# Exploring an antibody interface with a TusA family sulfurtransferase

The target, a TusA family sulfurtransferase from Bacilli: MSVDKVLDVKGLACPMIVKTKKAMDELEPGQVLEIYATDKGAKNDLTAWAKSSGHELLKHEEENGVLKS

The starting antibody Fv: VH: EVKLEESGGGLVQPGGSLKLSCAASGFTLGNYVTSWVRQTPDKRLELVAATYSLGGRPYYPDSVKGRFTISRDRAKNTLYLQMSSLKSEDTAMYYCTRSYPDLAFYFEYWGQGTLVTVSA VL: DIVMTQSQKFMSTSVGDRVTVTCKASQNVDDYLAWYQQKPGQSPKGLIYSATTRYSGVPDRFIGSGSGTDFTLTISNVQSGDLAEYFCQQIETNSPTFGAGTKLELK

The predicted pose of the binder on its target:
């Protein structure tokens, strides 16, 4: 799977989702963002945000996730 | 209409406790990042507590960590701030705020505030 | 923590003027910056988020600019209702911080 952009937000809580939205907004439809995150509350909010925003969560592992625009 | 209404402020002695309430209407608290921001008498602003929309780990700055606890009652659509071991430097107007999860800490709406005075 | 510096505590202006409020971050915050307005006796109100984006209902004479460490809020055609205190805030980190404020007064 090719990744068009990588976002490292390890250690971030609320700002993680703000930064993810900005990164996704910079992508064209069908492009892929890989995210590195550690905060459990933020990761749960990210999953919910991706679903409600119409982004596809392709992969969700302990320290990374992959979103398709 | 979005509305945030704080209550529970008052005069308290150092070492005392106080619980602030913020009643929300026009939106569901659980869908937003909700926060407490205080403004000291010299007008300085400080975020003192925040939640995630899904109820993840709360944020506290070092100045209040261990002394303040943020919580929500989803049935009452109300945000709380339990304050303990209060110090004179905690004297401030306390505002309830909200932000979208993808615009977290961009404080869209603020309540009118509730005044906490910590004085011997 | 990131220190947000508003070097001018007070600014004097006249109705109809153009005024620029400055804000400097102690390190790069990209465009993760907000501006707030607080009128006398009122709670703060959001004006600008993401450095340049106005909230709905904010007049287009409020213009946010900058990125990185240097930011400005420009108010064109100042109205009497714009006489307030203005605060910047960064949200780049888990520990968001505010500037100390700039109070806009009539000459």
């Amino acid at each position: 799977m090719s990744v068009d952009k990588v976002l490292d937000v390890k250690g971030l809580a609320c700002p993680m989702i703000v930064k993810t939205k900005k990164a996704m907004d910079e992508l064209e439809p069908g492009q892929v963002l890989e995210i590195y995150a550690t905060d459990k509350g933020a990761k749960n909010d990210l999953t919910a945000w991706a679903k409600s925003s119409g982004h596809e969560l392709l992969k969700h592992e302990e320290e990374n996730g992959v979103l398709k625009s | 209409e979005v509305k945030l209404e704080e209550s529970g402020g008052g005069l308290v002695q150092p070492g005392g406790s106080l619980k602030l309430s913020c009643a929300a209407s026009g939106f569901t608290l659980g869908n937003y990042v909700t926060s407490w921001v205080r403004q000291t008498p010299d007008k300085r602003l400080e975020l003192v507590a925040a939640t995630y929309s899904l109820g993840g780990r709360p944020y506290y700055p070092d100045s209040v960590k261990g002394r303040f606890t943020i919580s929500r009652d989803r049935a009452k659509n109300t945000l709380y701030l339990q304050m303990s071991s209060l110090k004179s430097e905690d004297t401030a107007m306390y505002y309830c705020t909200r932000s979208y999860p993808d615009l977290a800490f961009y404080f869209e709406y603020w309540g009118q505030g509730t005044l906490v005075t910590v004085s011997a | 923590d990131i220190v947000m510096t508003q070097s001018q505590k007070f600014m004097s202006t006249s109705v109809g003027d153009r005024v620029t409020v400055t804000c400097k971050a102690s390190q790069n915050v990209d465009d993760y910056l907000a501006w707030y307005q607080q009128k006398p006796g009122q709670s703060p109100k959001g004006l600008i988020y993401s450095a340049t984006t106005r909230y709905s209902g904010v007049p287009d004479r409020f213009i946010g600019s900058g990125s990185g460490t240097d930011f400005t809020l420009t108010i064109s055609n100042v109205q009497s209702g714009d006489l307030a205190e203005y605060f910047c805030q960064q949200i780049e980190t888990n520990s968001p911080t505010f500037g100390a404020g700039t109070k806009l007064e009539l000459k």

The site comprised two helical stretches of the target, Ala13 to Lys22 and Asn44 to Ser53, plus loop residues Gly11, Leu12 and Asp39 to Gly41. The heavy chain reached target Cys14, Asp39, Asp45 and Trp49, while the light chain covered Val18, Lys19 and Lys22. Antibody residues are labelled heavy or light and numbered sequentially along each chain.

All structures and binding outcomes here were predicted by computer, not measured. Each mutant was built from and compared with the reference, the best design up to that point.

## 1. Heavy p.Leu54Ile

Heavy Leu54, in CDR-H2, lay against target Asp45 and Ala48 and hydrogen-bonded to Asp45 through its backbone. With isoleucine, computed binding was essentially unchanged. The new residue kept no consistent contact, suggesting that leucine's packing contributed little.

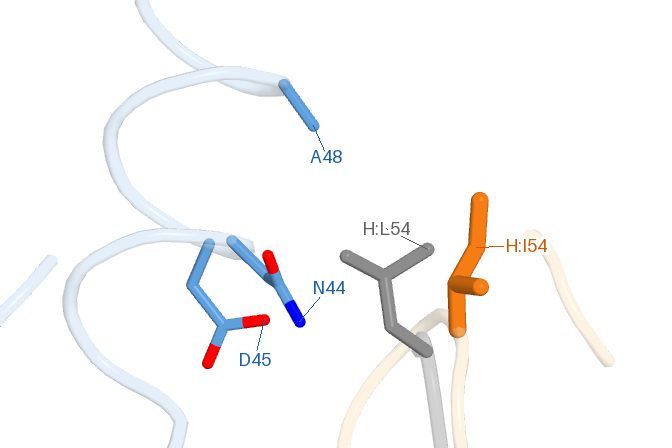
Heavy p.Leu54Ile near target Asn44, Asp45 and Ala48, with the old side chain gray, the new one orange and target residues blue. The close-ups each come from a single predicted structure, whose polar contacts are dashed; the discussion ignores those that don't recur across predictions.

## 2. Heavy p.Gly56Met

Heavy Gly56, in the same loop, had no lasting contact with the target. The substitution was predicted to be tolerated. Methionine found no partner either, while heavy Tyr52 lost its packing with target Ala13, and heavy Ala104 with Cys14.

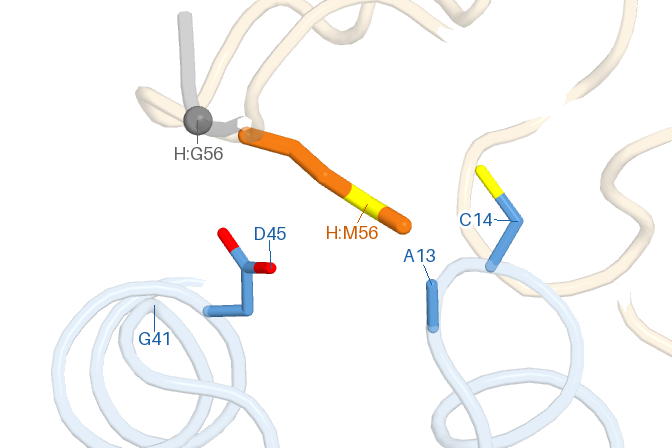
Heavy p.Gly56Met with target Ala13, Cys14, Gly41 and Asp45.

## 3. Heavy p.Leu54Thr and p.Ala104Val

Heavy Leu54 met target Asp45 and Ala48, and heavy Ala104, in CDR-H3, rested against Cys14. Computed binding went down, and the mutant could not be placed reliably. Valine may have crowded the space beside Cys14, but the two effects could not be separated.

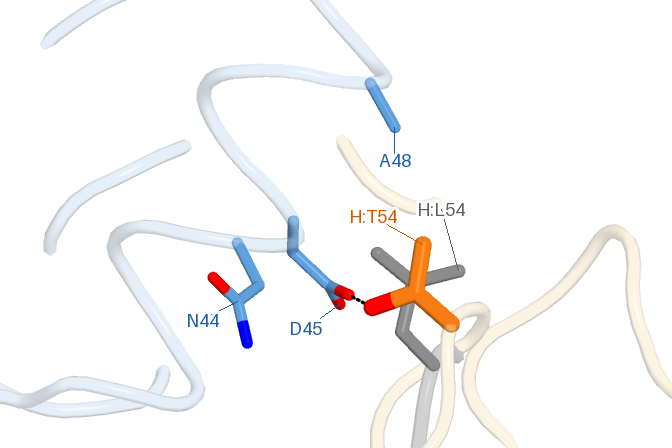
Heavy p.Leu54Thr near target Asn44, Asp45 and Ala48.

## 4. Heavy p.Tyr52Arg

Heavy Tyr52, in CDR-H2, touched target Ala13, Cys14, Gly41, Ala42 and Asp45 and hydrogen-bonded to the Cys14 backbone. The modelled interface held level. Arginine formed salt bridges with target Asp39 and Asp45, an acidic pair suited to its positive charge, but brought no net gain.

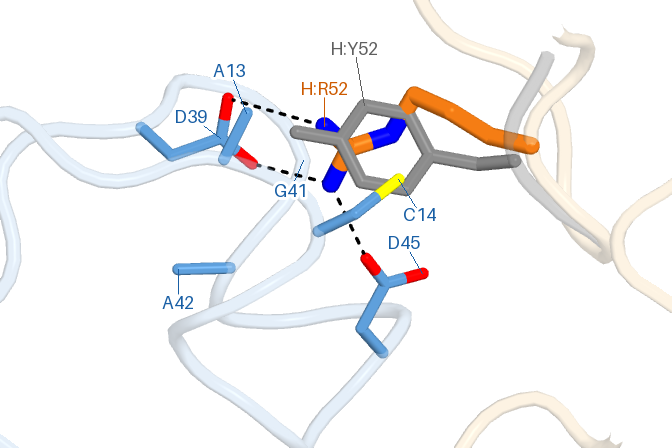
Heavy p.Tyr52Arg with target Cys14, Asp39, Asp45 and neighbours.

## 5. Light p.Tyr32Glu

Light Tyr32, in CDR-L1, lay across target Val18, Lys19 and Lys22. Glutamate was predicted to be damaging, and no dependable bound structure emerged. Although an acid might seem to suit lysines, the ring probably mattered more, covering valine and the lysines' hydrocarbon stems.

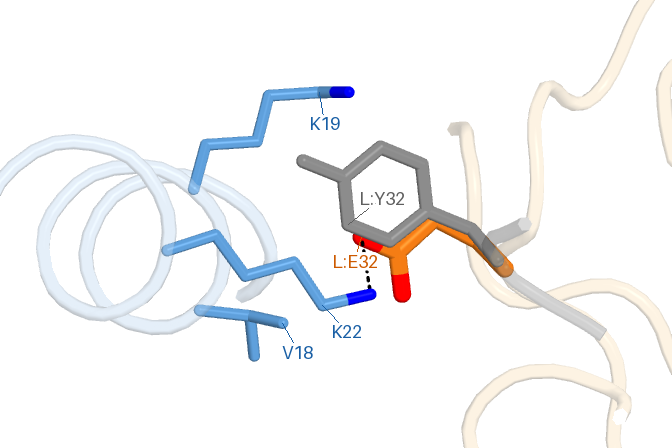
Light p.Tyr32Glu with target Val18, Lys19 and Lys22.

## 6. Heavy p.Ser53Asp and light p.Thr93Asp

Heavy Ser53 grazed target Asp45, and light Thr93, in CDR-L3, grazed Pro15. Computed binding stayed about the same. Heavy Asp53 had no regular partner and light Asp93 only brushed target Leu12 and Pro15, so both charges seemed to remain peripheral.

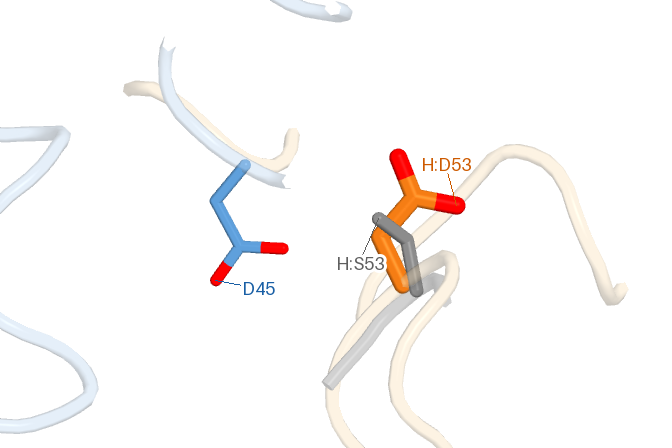
Heavy p.Ser53Asp beside target Asp45.

## 7. Heavy p.Tyr52Ala

This substitution removed the heavy Tyr52 ring, which spanned target Ala13, Cys14, Gly41, Ala42 and Asp45. It was predicted to be tolerated. Alanine just reached Cys14, heavy Ala104 lost its packing there, and the heavy Gly55 backbone gained a hydrogen bond to target Asp45. As with arginine, the broadly connected tyrosine appeared dispensable.

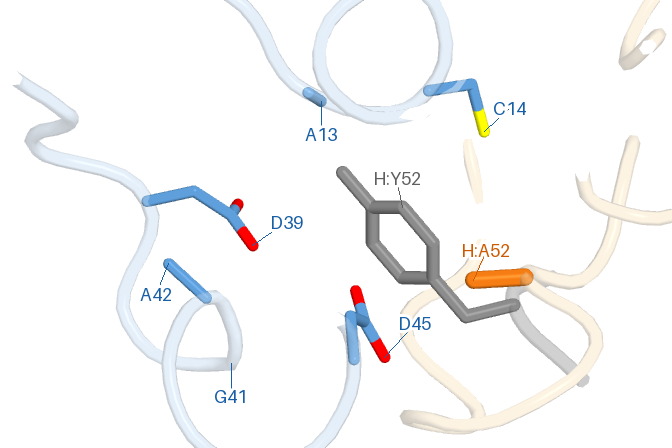
Heavy p.Tyr52Ala with target Cys14, Asp39, Asp45 and neighbours.

## 8. Light p.Tyr32Phe

Here light Tyr32, lying over target Val18, Lys19 and Lys22, lost its hydroxyl. The modelled interface neither improved nor deteriorated. Phenylalanine covered the same residues, though heavy Ala104 stopped packing against target Cys14. Alongside the glutamate result, this pointed to the ring as the useful part.

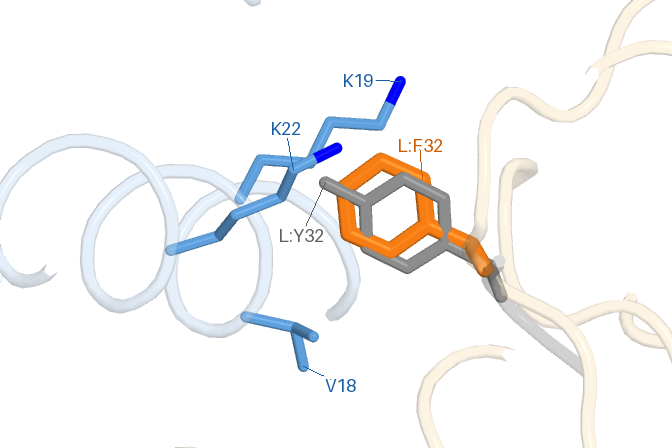
Light p.Tyr32Phe with target Val18, Lys19 and Lys22.

## 9. Heavy p.Pro101Phe

Heavy Pro101, in CDR-H3, made only glancing contact with target Ile17 and Val18. Computed binding went up, and this mutant became the reference. Phenylalanine nestled against target Ile17, Asp45 and Trp49, probably filling a largely hydrophobic space that proline could not span. The gain came despite heavy Tyr52 losing its hydrogen bond to the target Cys14 backbone.

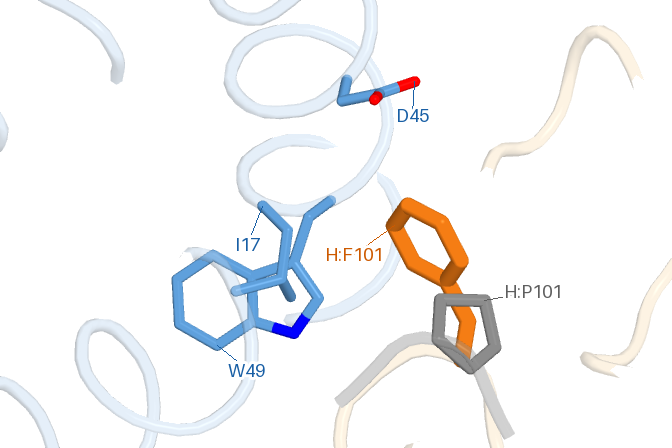
Heavy p.Pro101Phe with target Ile17, Asp45 and Trp49.

## 10. Heavy p.Phe101Ser and p.Asp102Ser

Heavy Phe101 sat against target Ile17, Asp45 and Trp49, while heavy Asp102 touched Lys21 and Trp49, hydrogen-bonding to the latter. The modelled interface deteriorated sharply, leaving no trustworthy binding position. The small serines presumably left the Trp49 region uncovered, though each one's share was unknown.

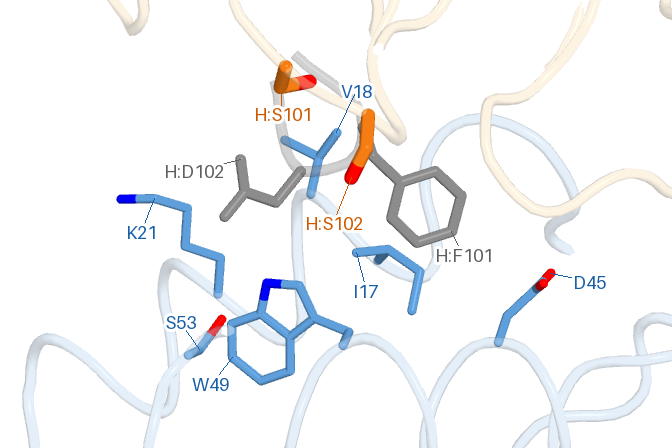
Heavy p.Phe101Ser and p.Asp102Ser laid onto the earlier design's pose, near target Ile17, Lys21, Asp45 and Trp49.

## 11. Heavy p.Phe101Ile and p.Tyr106Phe

Heavy Phe101 bridged target Ile17, Asp45 and Trp49, and heavy Tyr106, also in CDR-H3, skimmed Val18. Computed binding fell steeply. Isoleucine reached only Ile17, and heavy Phe106 held no stable contact.

Heavy Val33 gained packing with target Cys14, and heavy Tyr52 with Gly41 and Ala42. However, light Ile91 left target Val18, and light Glu92 lost a backbone hydrogen bond with Lys19. Isoleucine's shorter reach was a plausible cause, though it was not tested alone.

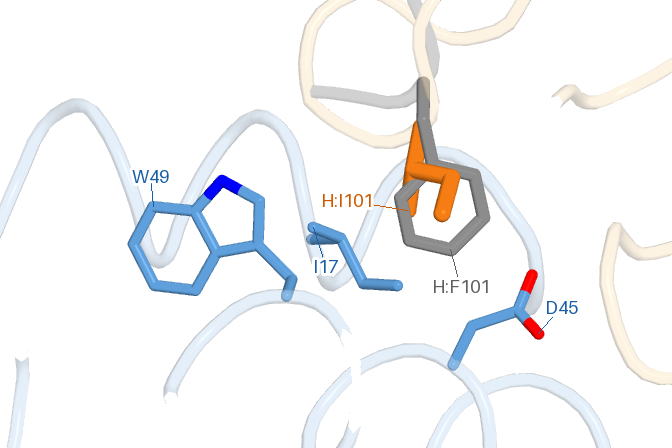
Heavy p.Phe101Ile with target Ile17, Asp45 and Trp49.

## 12. Heavy p.Phe105Tyr

Heavy Phe105, in CDR-H3, leaned on target Cys14. Adding a hydroxyl made no appreciable difference to computed binding, so the substitution was not kept at this stage. Tyrosine preserved the contact, suggesting that either ring suited the cysteine.

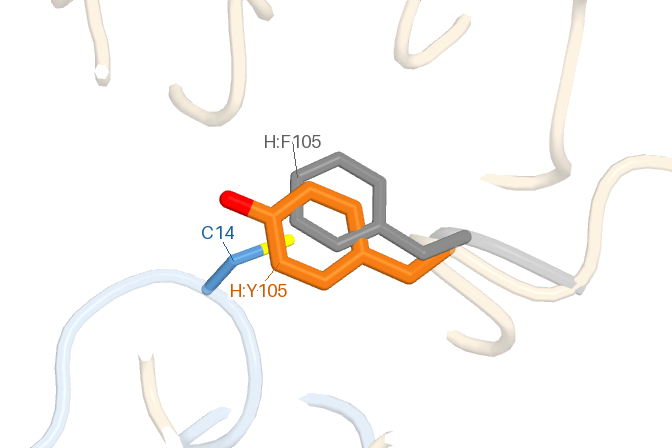
Heavy p.Phe105Tyr beside target Cys14.

## 13. Heavy p.Tyr59Phe

In the reference, heavy Tyr59 of CDR-H2 also touched target Cys14. Phenylalanine was predicted to be tolerated. It no longer engaged the target consistently, implying that this contact was minor.

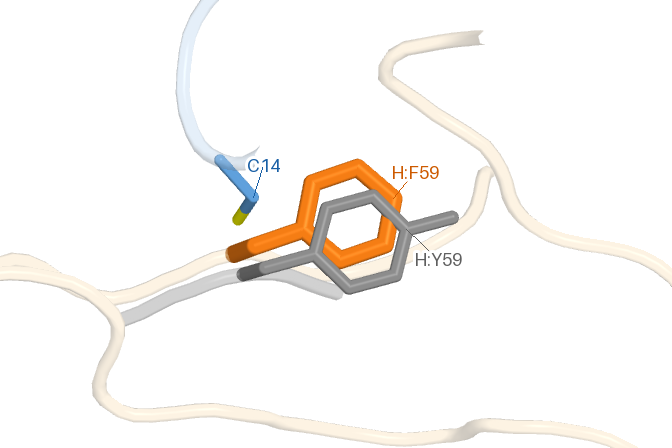
Heavy p.Tyr59Phe beside target Cys14.

## 14. Heavy p.Phe101Ile and p.Tyr106Leu

Heavy Phe101, against target Ile17, Asp45 and Trp49, was exchanged along with heavy Tyr106, at the edge of Val18. The pair was predicted to be severely damaging. Isoleucine again touched only Ile17, leucine found no lasting partner, and light Glu92 lost its backbone hydrogen bond with target Lys19. The repeat cast suspicion on losing the Phe101 ring, but both mutants also removed the Tyr106 hydroxyl.

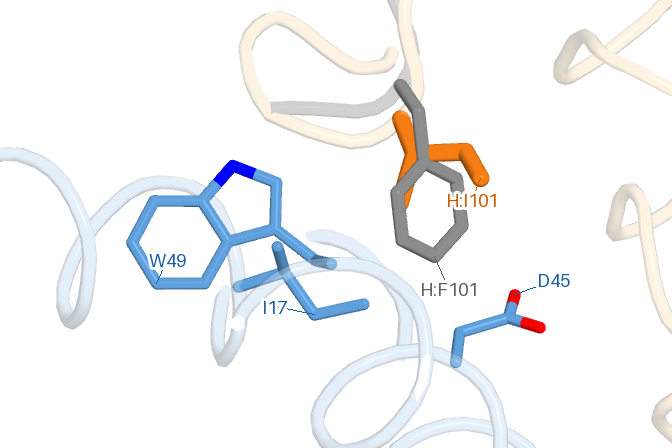
Heavy p.Phe101Ile with target Ile17, Asp45 and Trp49.

## 15. Heavy p.Val33Phe and light p.Tyr55Phe

Neither heavy Val33 in CDR-H1 nor light Tyr55 in CDR-L2 had a persistent target contact in the reference. The modelled interface deteriorated. Neither phenylalanine engaged the target, so the contacts did not explain the decline.

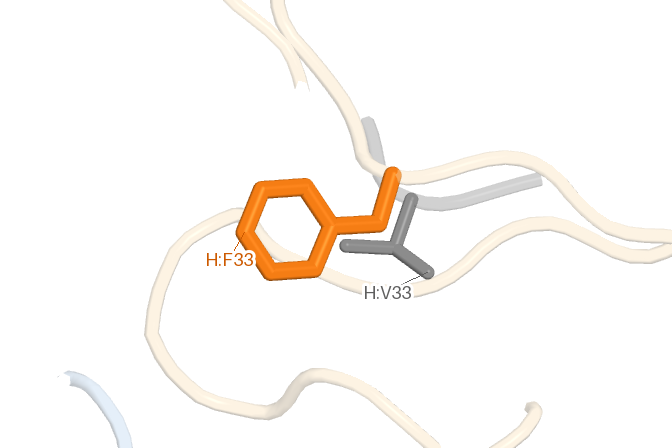
Heavy p.Val33Phe, with no target residue close enough to draw.

## 16. Heavy p.Ala104Gly and p.Phe105Tyr

Heavy Ala104 lightly touched target Cys14 and Val18, and heavy Phe105 rested on Cys14. The combination was predicted to be advantageous and became the reference. Glycine and tyrosine kept those same contacts, while light Glu92 lost its backbone hydrogen bond with target Lys19.

Since p.Phe105Tyr alone had been neutral, the gain probably involved glycine, by itself or with tyrosine. The contacts offered no explanation, though glycine's small size and backbone freedom may have helped the loop settle.

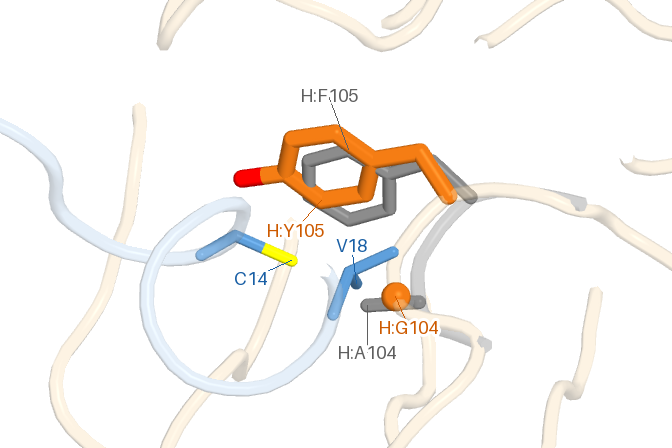
Heavy p.Ala104Gly and p.Phe105Tyr with target Cys14 and Val18.

## 17. Heavy p.Arg57Ile and p.Phe101Gly

Heavy Arg57, in CDR-H2, formed salt bridges with target Asp39 and Asp45, lay against Lys40 and hydrogen-bonded to its backbone. Heavy Phe101 covered target Ile17, Asp45 and Trp49. Computed binding dropped heavily, and the complex could not be modelled with confidence. Charge pairing and aromatic packing were removed together, so either or both could have been responsible.

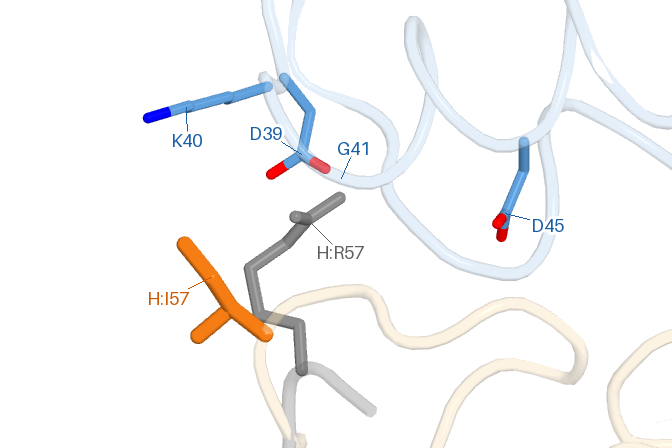
Heavy p.Arg57Ile with target Asp39, Lys40, Gly41 and Asp45.

## The final design and what the target wanted

Mutant 16 was the best overall, carrying heavy p.Pro101Phe, p.Ala104Gly and p.Phe105Tyr. Its predicted binding was far better than the starting design's, with moderate confidence in the modelled interface.

The final sequence: VH: EVKLEESGGGLVQPGGSLKLSCAASGFTLGNYVTSWVRQTPDKRLELVAATYSLGGRPYYPDSVKGRFTISRDRAKNTLYLQMSSLKSEDTAMYYCTRSYFDLGYYFEYWGQGTLVTVSA VL: DIVMTQSQKFMSTSVGDRVTVTCKASQNVDDYLAWYQQKPGQSPKGLIYSATTRYSGVPDRFIGSGSGTDFTLTISNVQSGDLAEYFCQQIETNSPTFGAGTKLELK

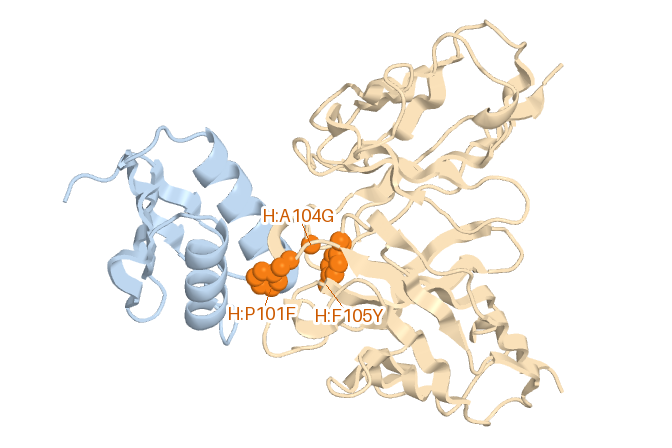
The final complex, with the target pale blue, the binder pale orange and side chains differing from the start as orange spheres.

The predictions most clearly favored aromatic rings at two places: phenylalanine at heavy 101, against target Ile17, Asp45 and Trp49, and tyrosine or phenylalanine at light 32, over Val18, Lys19 and Lys22. Beside target Cys14, they favored glycine at heavy 104 paired with tyrosine at 105.

Polar contacts surrounded these rings. Heavy Arg57 paired with target Asp39 and Asp45, heavy Asp102 hydrogen-bonded to Trp49, and light Asp31 and Glu92 paired with Lys22 and Lys19, respectively. Light Asn94 bonded to the target backbone at Gly11 and Ala13, and light Ile91 covered Val18. None of these was changed alone, so their individual value remained uncertain. Heavy 52, 54, 56 and 59 accepted single substitutions without benefit.

The predictions argued against trading the light 32 ring for an acid and, more tentatively, against enlarging heavy 104. Above all, they favored keeping heavy Phe101: every mutant that replaced it, always alongside another substitution, had much weaker computed binding.